# Mutating a minibinder against a Salinisphaera baseplate assembly protein

The target is a baseplate assembly protein from Salinisphaera, possibly a single domain of it.

Target sequence: MDKHTGRAIDGIDHIQQSIGDILTTRIGTRVERRAYGSDLPRLIDDPVDQRFRVEAYAAVAGAIRRWEPRVTAERVQLIAVNADGPVFELDIVRNADGLRARIRV

Starting binder: SEERRKRYREYYEYFDEALERAEEIEKRGGKDPNLINAAYDALGIFLNAIMSGDEEASKEMKEKIRELLEEL

Structure prediction before any mutation:
Amino acid sequence: MDKHTGRAIDGIDHIQQSIGDILTTRIGTRVERRAYGSDLPRLIDDPVDQRFRVEAYAAVAGAIRRWEPRVTAERVQLIAVNADGPVFELDIVRNADGLRARIRV
Amino acid sequence: SEERRKRYREYYEYFDEALERAEEIEKRGGKDPNLINAAYDALGIFLNAIMSGDEEASKEMKEKIRELLEEL
Repeated sequence: MDKHTGRAIDGIDHIQQSIGDILTTRIGTRVERRAYGSDLPRLIDDPVDQRFRVEAYAAVAGAIRRWEPRVTAERVQLIAVNADGPVFELDIVRNADGLRARIRV
Repeated sequence: SEERRKRYREYYEYFDEALERAEEIEKRGGKDPNLINAAYDALGIFLNAIMSGDEEASKEMKEKIRELLEEL
């Protein structure tokens, strides 16, 4: 594998996939992953109002902080709610080198 | 620094407590829904300030949330 920029970009793709998996995994659904996941799946059926947004932000921020140590999330915003659920825009910083990225999950 | 890390841990703890308090107040009913929604909006801004490391905004939003919850 070559190109320094290629490896950096590939690393972000893996992190984005990891965050997506964390956010869509209901906490407590597997014995060996007792705490893994987020509360976001429990919120899906709630009305999309100011309470929902804050709870969703807390769920997203907390889950990333706990389960994705390669990055620090600096901003979370709900940008859409579609048939597949809420879509979040995240500003992240990769802790190893400070690389900044904006991703959707 | 360890002092900064401790302060930000405390900001997250206050955020959790304040969100729980706002939800408790909403469940009781009888309060102006506009004030409850203002508290939720301020909590969202507070969380993002904490996440971004903006300490001035974090301090300001913590105080604003405290005032909003006391008014409720």

All structures and binding outcomes here come from computation, and none has been measured.

## Round 1: N37H and N48Y

Both mutations sit in binder helix 2, where N37 packs against target Q50 and N48 hydrogen-bonds to the backbone of target V76. The variant is predicted to bind far worse than the starting design, which remains the template. No reliable pose emerges. Tyrosine may be unable to replace the short amide's hydrogen bond, though N37H could also contribute.

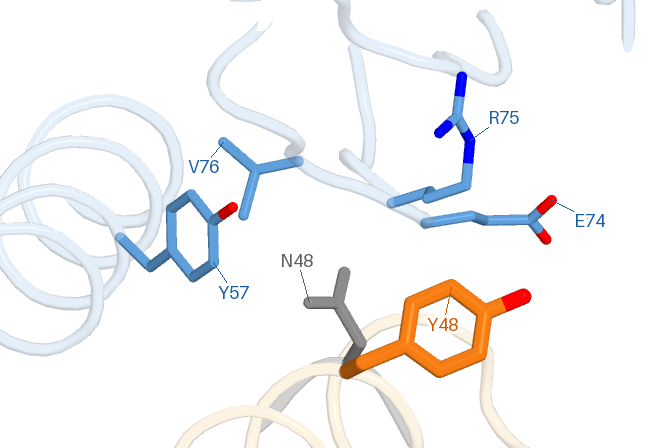
N48Y overlaid on the earlier pose near target Y57 and E74–V76, with the old side chain gray, the new one orange and target residues blue. The close-ups each come from a single predicted structure, whose polar contacts are dashed; the description keeps to bonds found in a majority of the models.

## Round 2: Y11F and S52A

Binder Y11, in helix 1, has no consistent target contact, while S52 makes a backbone-to-backbone hydrogen bond with target E74. Predicted affinity falls sharply, and the binder cannot be placed with confidence. Each mutation removes only a hydroxyl and alanine keeps the backbone groups, so the contacts don't explain this.

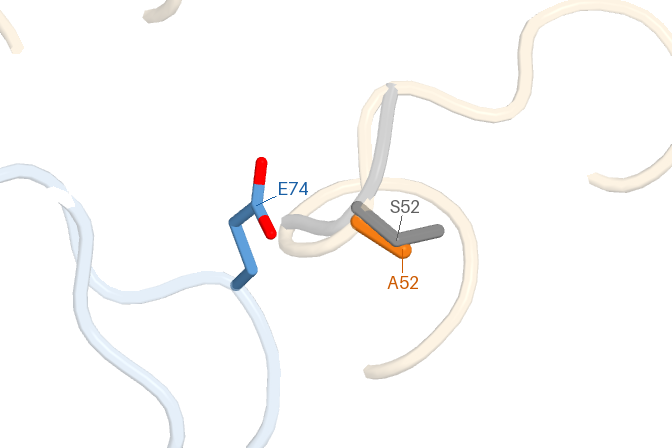
S52A overlaid on the earlier pose beside target E74.

## Round 3: F15L and N48G

Binder F15 rests on target V54 and A58 from helix 1, and N48 bonds to the target's V76 backbone. This pair is far inferior by the score and has no dependable pose. Leucine covers less surface than phenylalanine, and glycine gives up the side-chain hydrogen bond while loosening the helix. Either could be responsible.

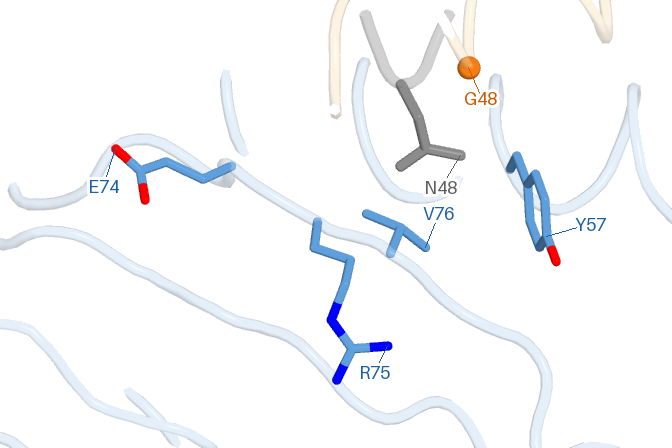
N48G near target Y57 and E74–V76.

## Round 4: L19M and D41E

Binder L19 packs against target V54, and D41 only grazes target Q50. Together the mutations are predicted to destabilize the complex greatly, leaving the binding mode uncertain. Both are conservative, and the contacts offer no clear cause.

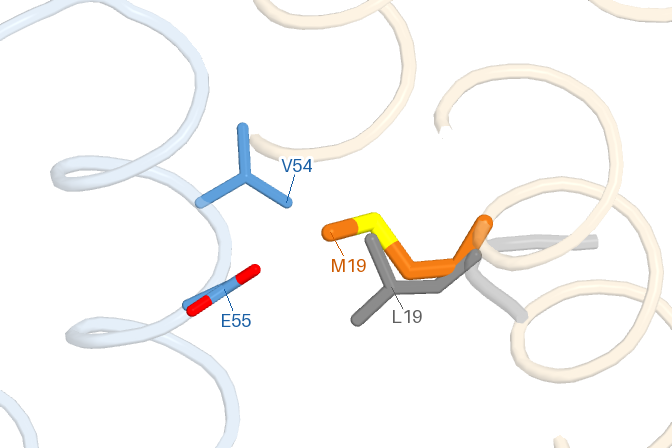
L19M near target V54 and E55.

## Round 5: E26D and G44S

Binder E26 brushes target R51, while G44, in helix 2, makes slight contact with target V54 and Y57. Predicted affinity rises, and this variant becomes the template.

D26 still only brushes target R51, but S44 now packs against target Y57, and binder Y40 adds a contact with target V54. Serine plausibly fills space that glycine left empty and steadies the helix, although it isn't tested apart from E26D.

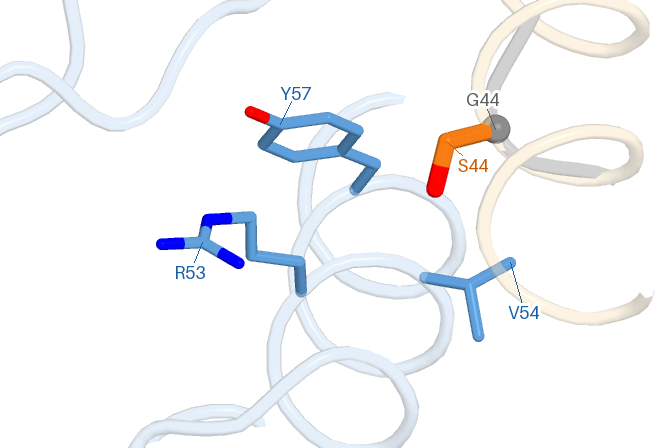
G44S among target R53, V54 and Y57.

## Round 6: L19A and N48V

Binder L19 lies against target V54, and N48 supplies the hydrogen bond to target V76. The new template is far superior by the score, and the variant finds no convincing pose. Alanine probably falls short of the target's valine, while V48 has no polar side chain to offer the backbone.

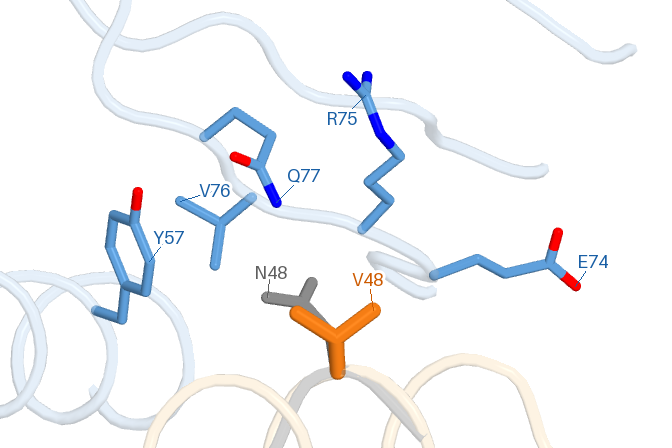
N48V overlaid on the earlier pose near target Y57 and E74–Q77.

## Round 7: L47F and N48F

These are neighbors in binder helix 2, with L47 against target Y57 and N48 bonded to the target's V76 backbone. The model predicts much worse binding and settles on no pose. Adjacent phenyl rings may crowd the interface, and neither can hydrogen-bond as asparagine does.

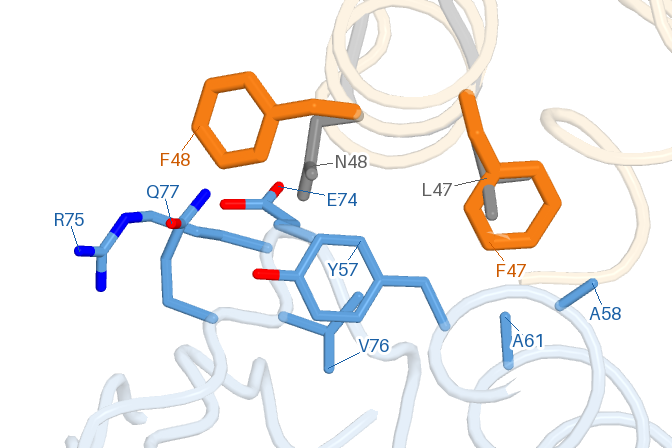
L47F and N48F overlaid on the earlier pose near target Y57, A58, A61 and E74–Q77.

## Round 8: S44N and M51K

Binder S44 contacts target Y57, and M51 nestles between target A61 and the strand from A73 to V76. Predicted affinity drops steeply, with no trustworthy pose. Lysine resembles methionine in length, but burying its charge there, close to target R75, is probably costly. The share due to S44N is unknown.

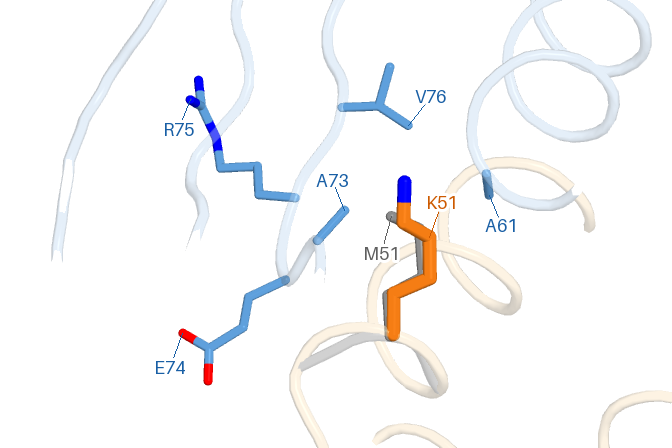
M51K overlaid on the earlier pose near target A61 and A73–V76.

## Round 9: Y8K and E23R

In binder helix 1, Y8 has no steady target contact. E23 forms a salt bridge with target R51 but also lies against the like-charged target E55. The pair is predicted to stabilize the complex and becomes the template, which now carries Y8K, E23R, E26D and G44S.

R23 forms a salt bridge with target E55, K8 lightly touches target T72, and binder D41 now packs against target Q50. Turning repulsion from that glutamate into attraction is the likeliest explanation, though Y8K may help too.

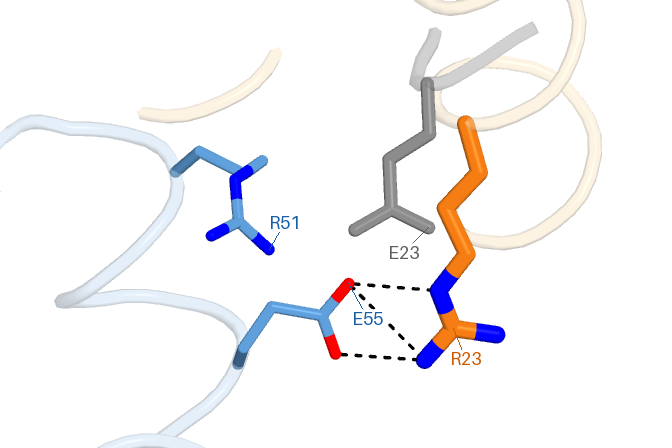
E23R beside target R51 and E55.

## Round 10: Y40L and L43Y

Binder Y40 spreads across target Q50, R51 and V54, whereas L43 now hardly reaches target V54. By the score this variant is far inferior, and its placement is unresolved. Leucine probably can't cover what the ring did, and a tyrosine one turn along may not fit.

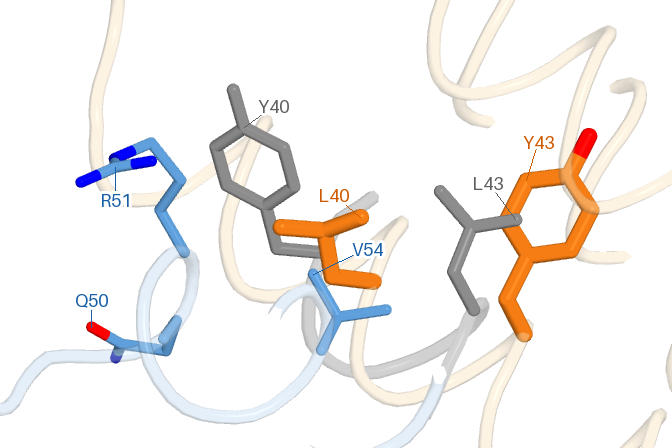
Y40L and L43Y overlaid on the earlier pose near target Q50, R51 and V54.

## Round 11: Y12E and D41K

Binder Y12 packs against target R65 from helix 1, and D41 against target Q50. The variant is predicted to bind worse, so the template stays.

K41 keeps the contact with target Q50 and binder S44 gains one with target V54, but E12 holds on to nothing consistently. A glutamate near an arginine looks attractive, yet no salt bridge forms. Losing the ring's packing is a plausible cause.

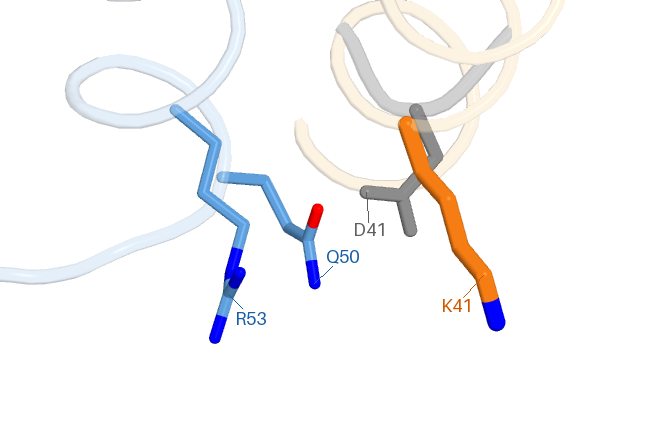
D41K near target Q50 and R53.

## Round 12: Y12Q and S44K

Binder Y12 leans on target R65, and S44 on target Y57. Predicted affinity falls. K44 packs against both target V54 and Y57, so a long side chain can fit here, but Q12 only skims target R65. As in round 11, the loss accompanies removal of the tyrosine, which suggests its flat face suits the arginine.

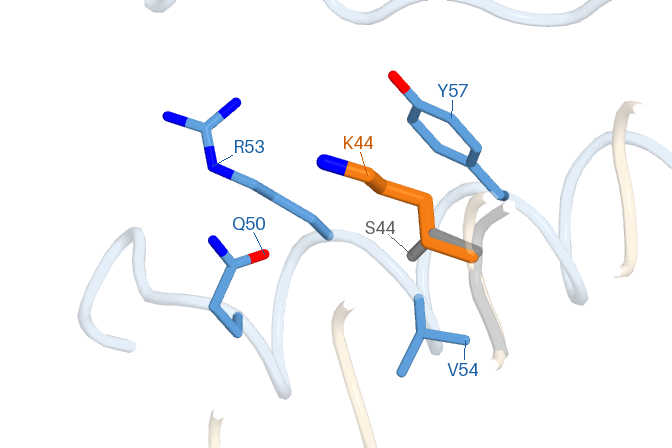
S44K among target Q50, R53, V54 and Y57.

## Round 13: Y40F and N48S

Binder Y40 covers target Q50, R51 and V54, while N48 bonds to the target's V76 backbone. These mutations are predicted to destabilize the complex substantially.

F40 retains only target R51, and S48 has no stable contact. Binder F15 and L19 lose target V54, and binder D41 loses target Q50. Target R51 gains a salt bridge from binder D26 and a hydrogen bond from binder N37, apparently too little to compensate. Serine may be too short to anchor the helix, though the missing tyrosine hydroxyl could also matter.

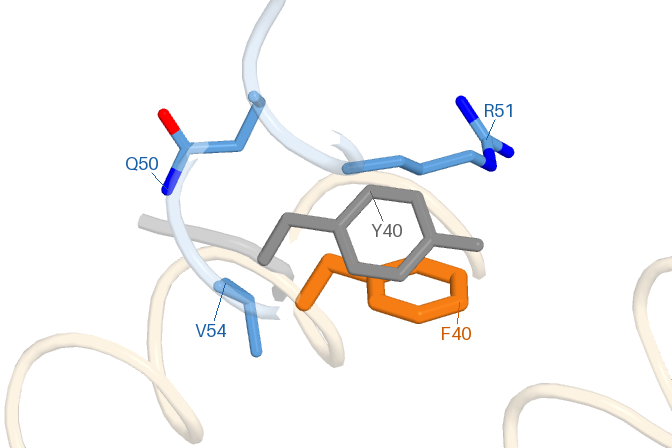
Y40F near target Q50, R51 and V54.

## Round 14: D41E and M51Y

Binder D41 touches target Q50, and M51 sits between target A61 and the A73–V76 strand. Binding is predicted to be far worse, and the pose shifts.

E41 barely reaches target Q50. Y51 packs against target R75 and V76 and hydrogen-bonds to the latter's backbone, but loses A61, A73 and E74. Binder Y12 and F15 leave target R65 and A58 for target Y57, with Y12 also bonding to the target's E74 backbone, and binder N37 loses target Q50. The rigid ring probably can't settle where methionine did.

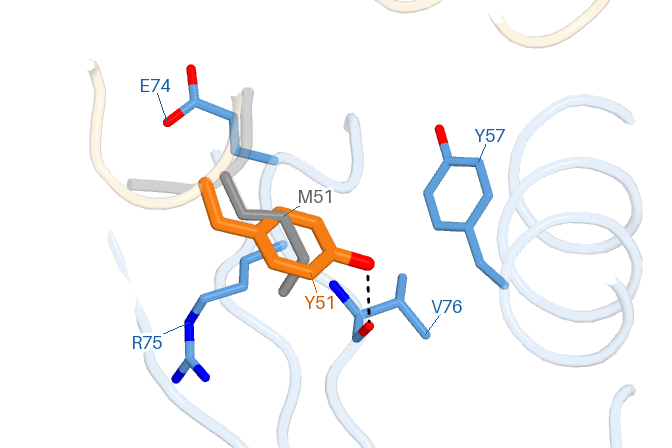
M51Y near target Y57 and E74–V76, with the old binder overlaid on the new pose.

## Round 15: L19K and D41T

Binder L19 meets target V54, and D41 meets target Q50. Predicted affinity falls a long way, and no pose is credible. Lysine puts a charge against a hydrophobic residue, and threonine favors helices poorly. Since methionine and alanine also appear in losing pairs, position 19 may need leucine's particular shape.

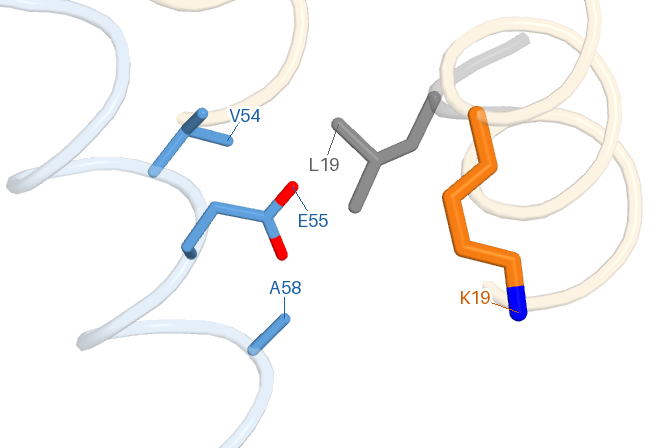
L19K overlaid on the earlier pose near target V54, E55 and A58.

## Round 16: F15V and L43Y

Binder F15 covers target V54 and A58, with L43 at the fringe of target V54. The result is far inferior by the score, without a well-defined pose. Valine likely leaves a gap, as leucine may have in round 3, but L43Y also features in round 10's loss and could be at fault.

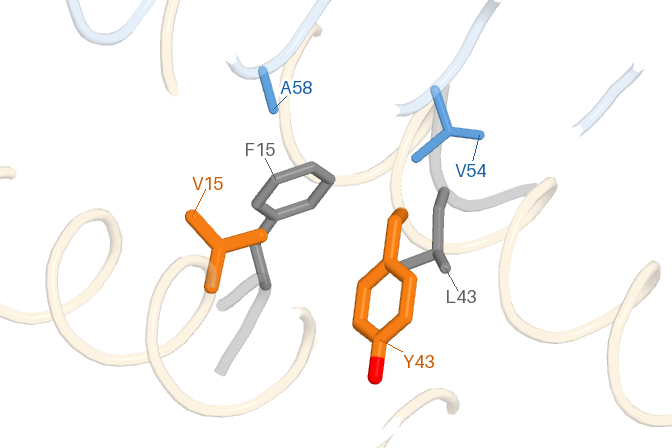
F15V and L43Y near target V54 and A58.

## Round 17: S44V and L47F

Binder S44 and L47 both pack against target Y57. The variant is predicted to bind much worse, and the model can't place it reliably. A branched valine and a larger ring may leave that tyrosine too little room, although neither is tested alone.

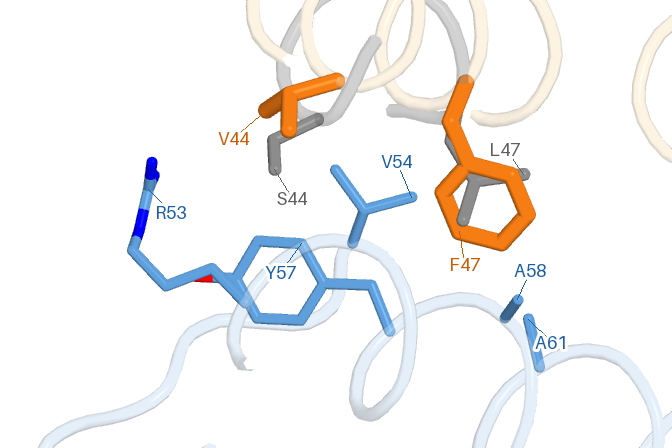
S44V and L47F near target R53, V54, Y57, A58 and A61.

## Round 18: M51K and S52R

Binder M51 lies against target A61 and A73–V76, and the S52 backbone bonds to that of target E74. A large destabilization of the complex is predicted, again with no firm pose. Arginine might in principle pair with the glutamate, but the result echoes round 8 and suggests that charge at position 51 is poorly tolerated.

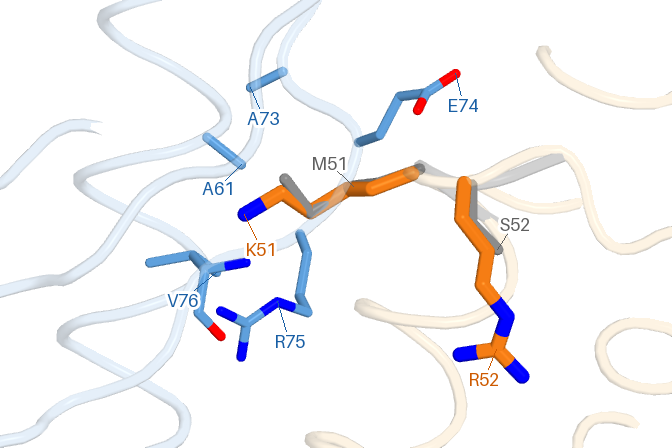
M51K and S52R overlaid on the earlier pose near target A61 and A73–V76.

## What the predictions favor

The best design is the round 9 template, with Y8K, E23R, E26D and G44S. It is predicted to bind far better than the start, with a confidently modelled interface.

Final binder: SEERRKRKREYYEYFDEALERAREIDKRGGKDPNLINAAYDALSIFLNAIMSGDEEASKEMKEKIRELLEEL

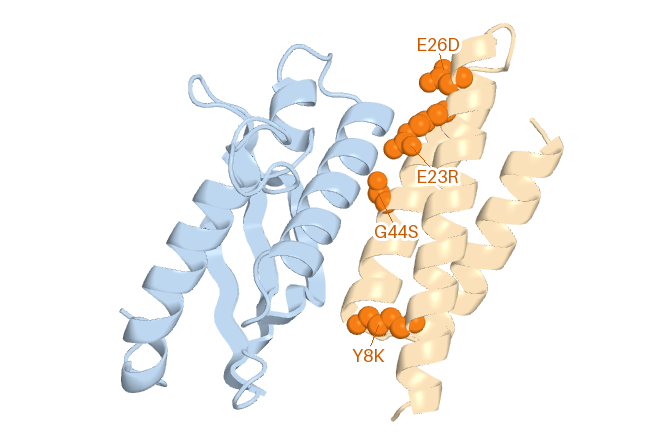
The final complex, with the target pale blue, the binder pale orange and side chains that differ from the start as orange spheres.

Every round changes two residues, so preferences at single positions are inferences. Along the target's helix, the predictions favor hydrophobic and aromatic cover: binder F15, L19 and Y40 around target V54, a small serine at 44 and leucine at 47 against target Y57, and Y12 against target R65. At the polar margin, they favor a positive residue at binder 23 facing target E55, with binder N37 and D41 resting on target Q50.

Along the target's strand, they favor a flexible, uncharged methionine at binder 51, an asparagine at 48 bonding to the target's V76 backbone, and the backbone hydrogen bond from binder S52 to target E74.

Avoid replacing binder N48, putting a charge or ring at 51, shrinking the aromatics at 12, 15 and 40, disturbing L19, or adding rings at 43 and 47. Every variant with one of those changes is predicted to bind worse, even when it gains contacts elsewhere.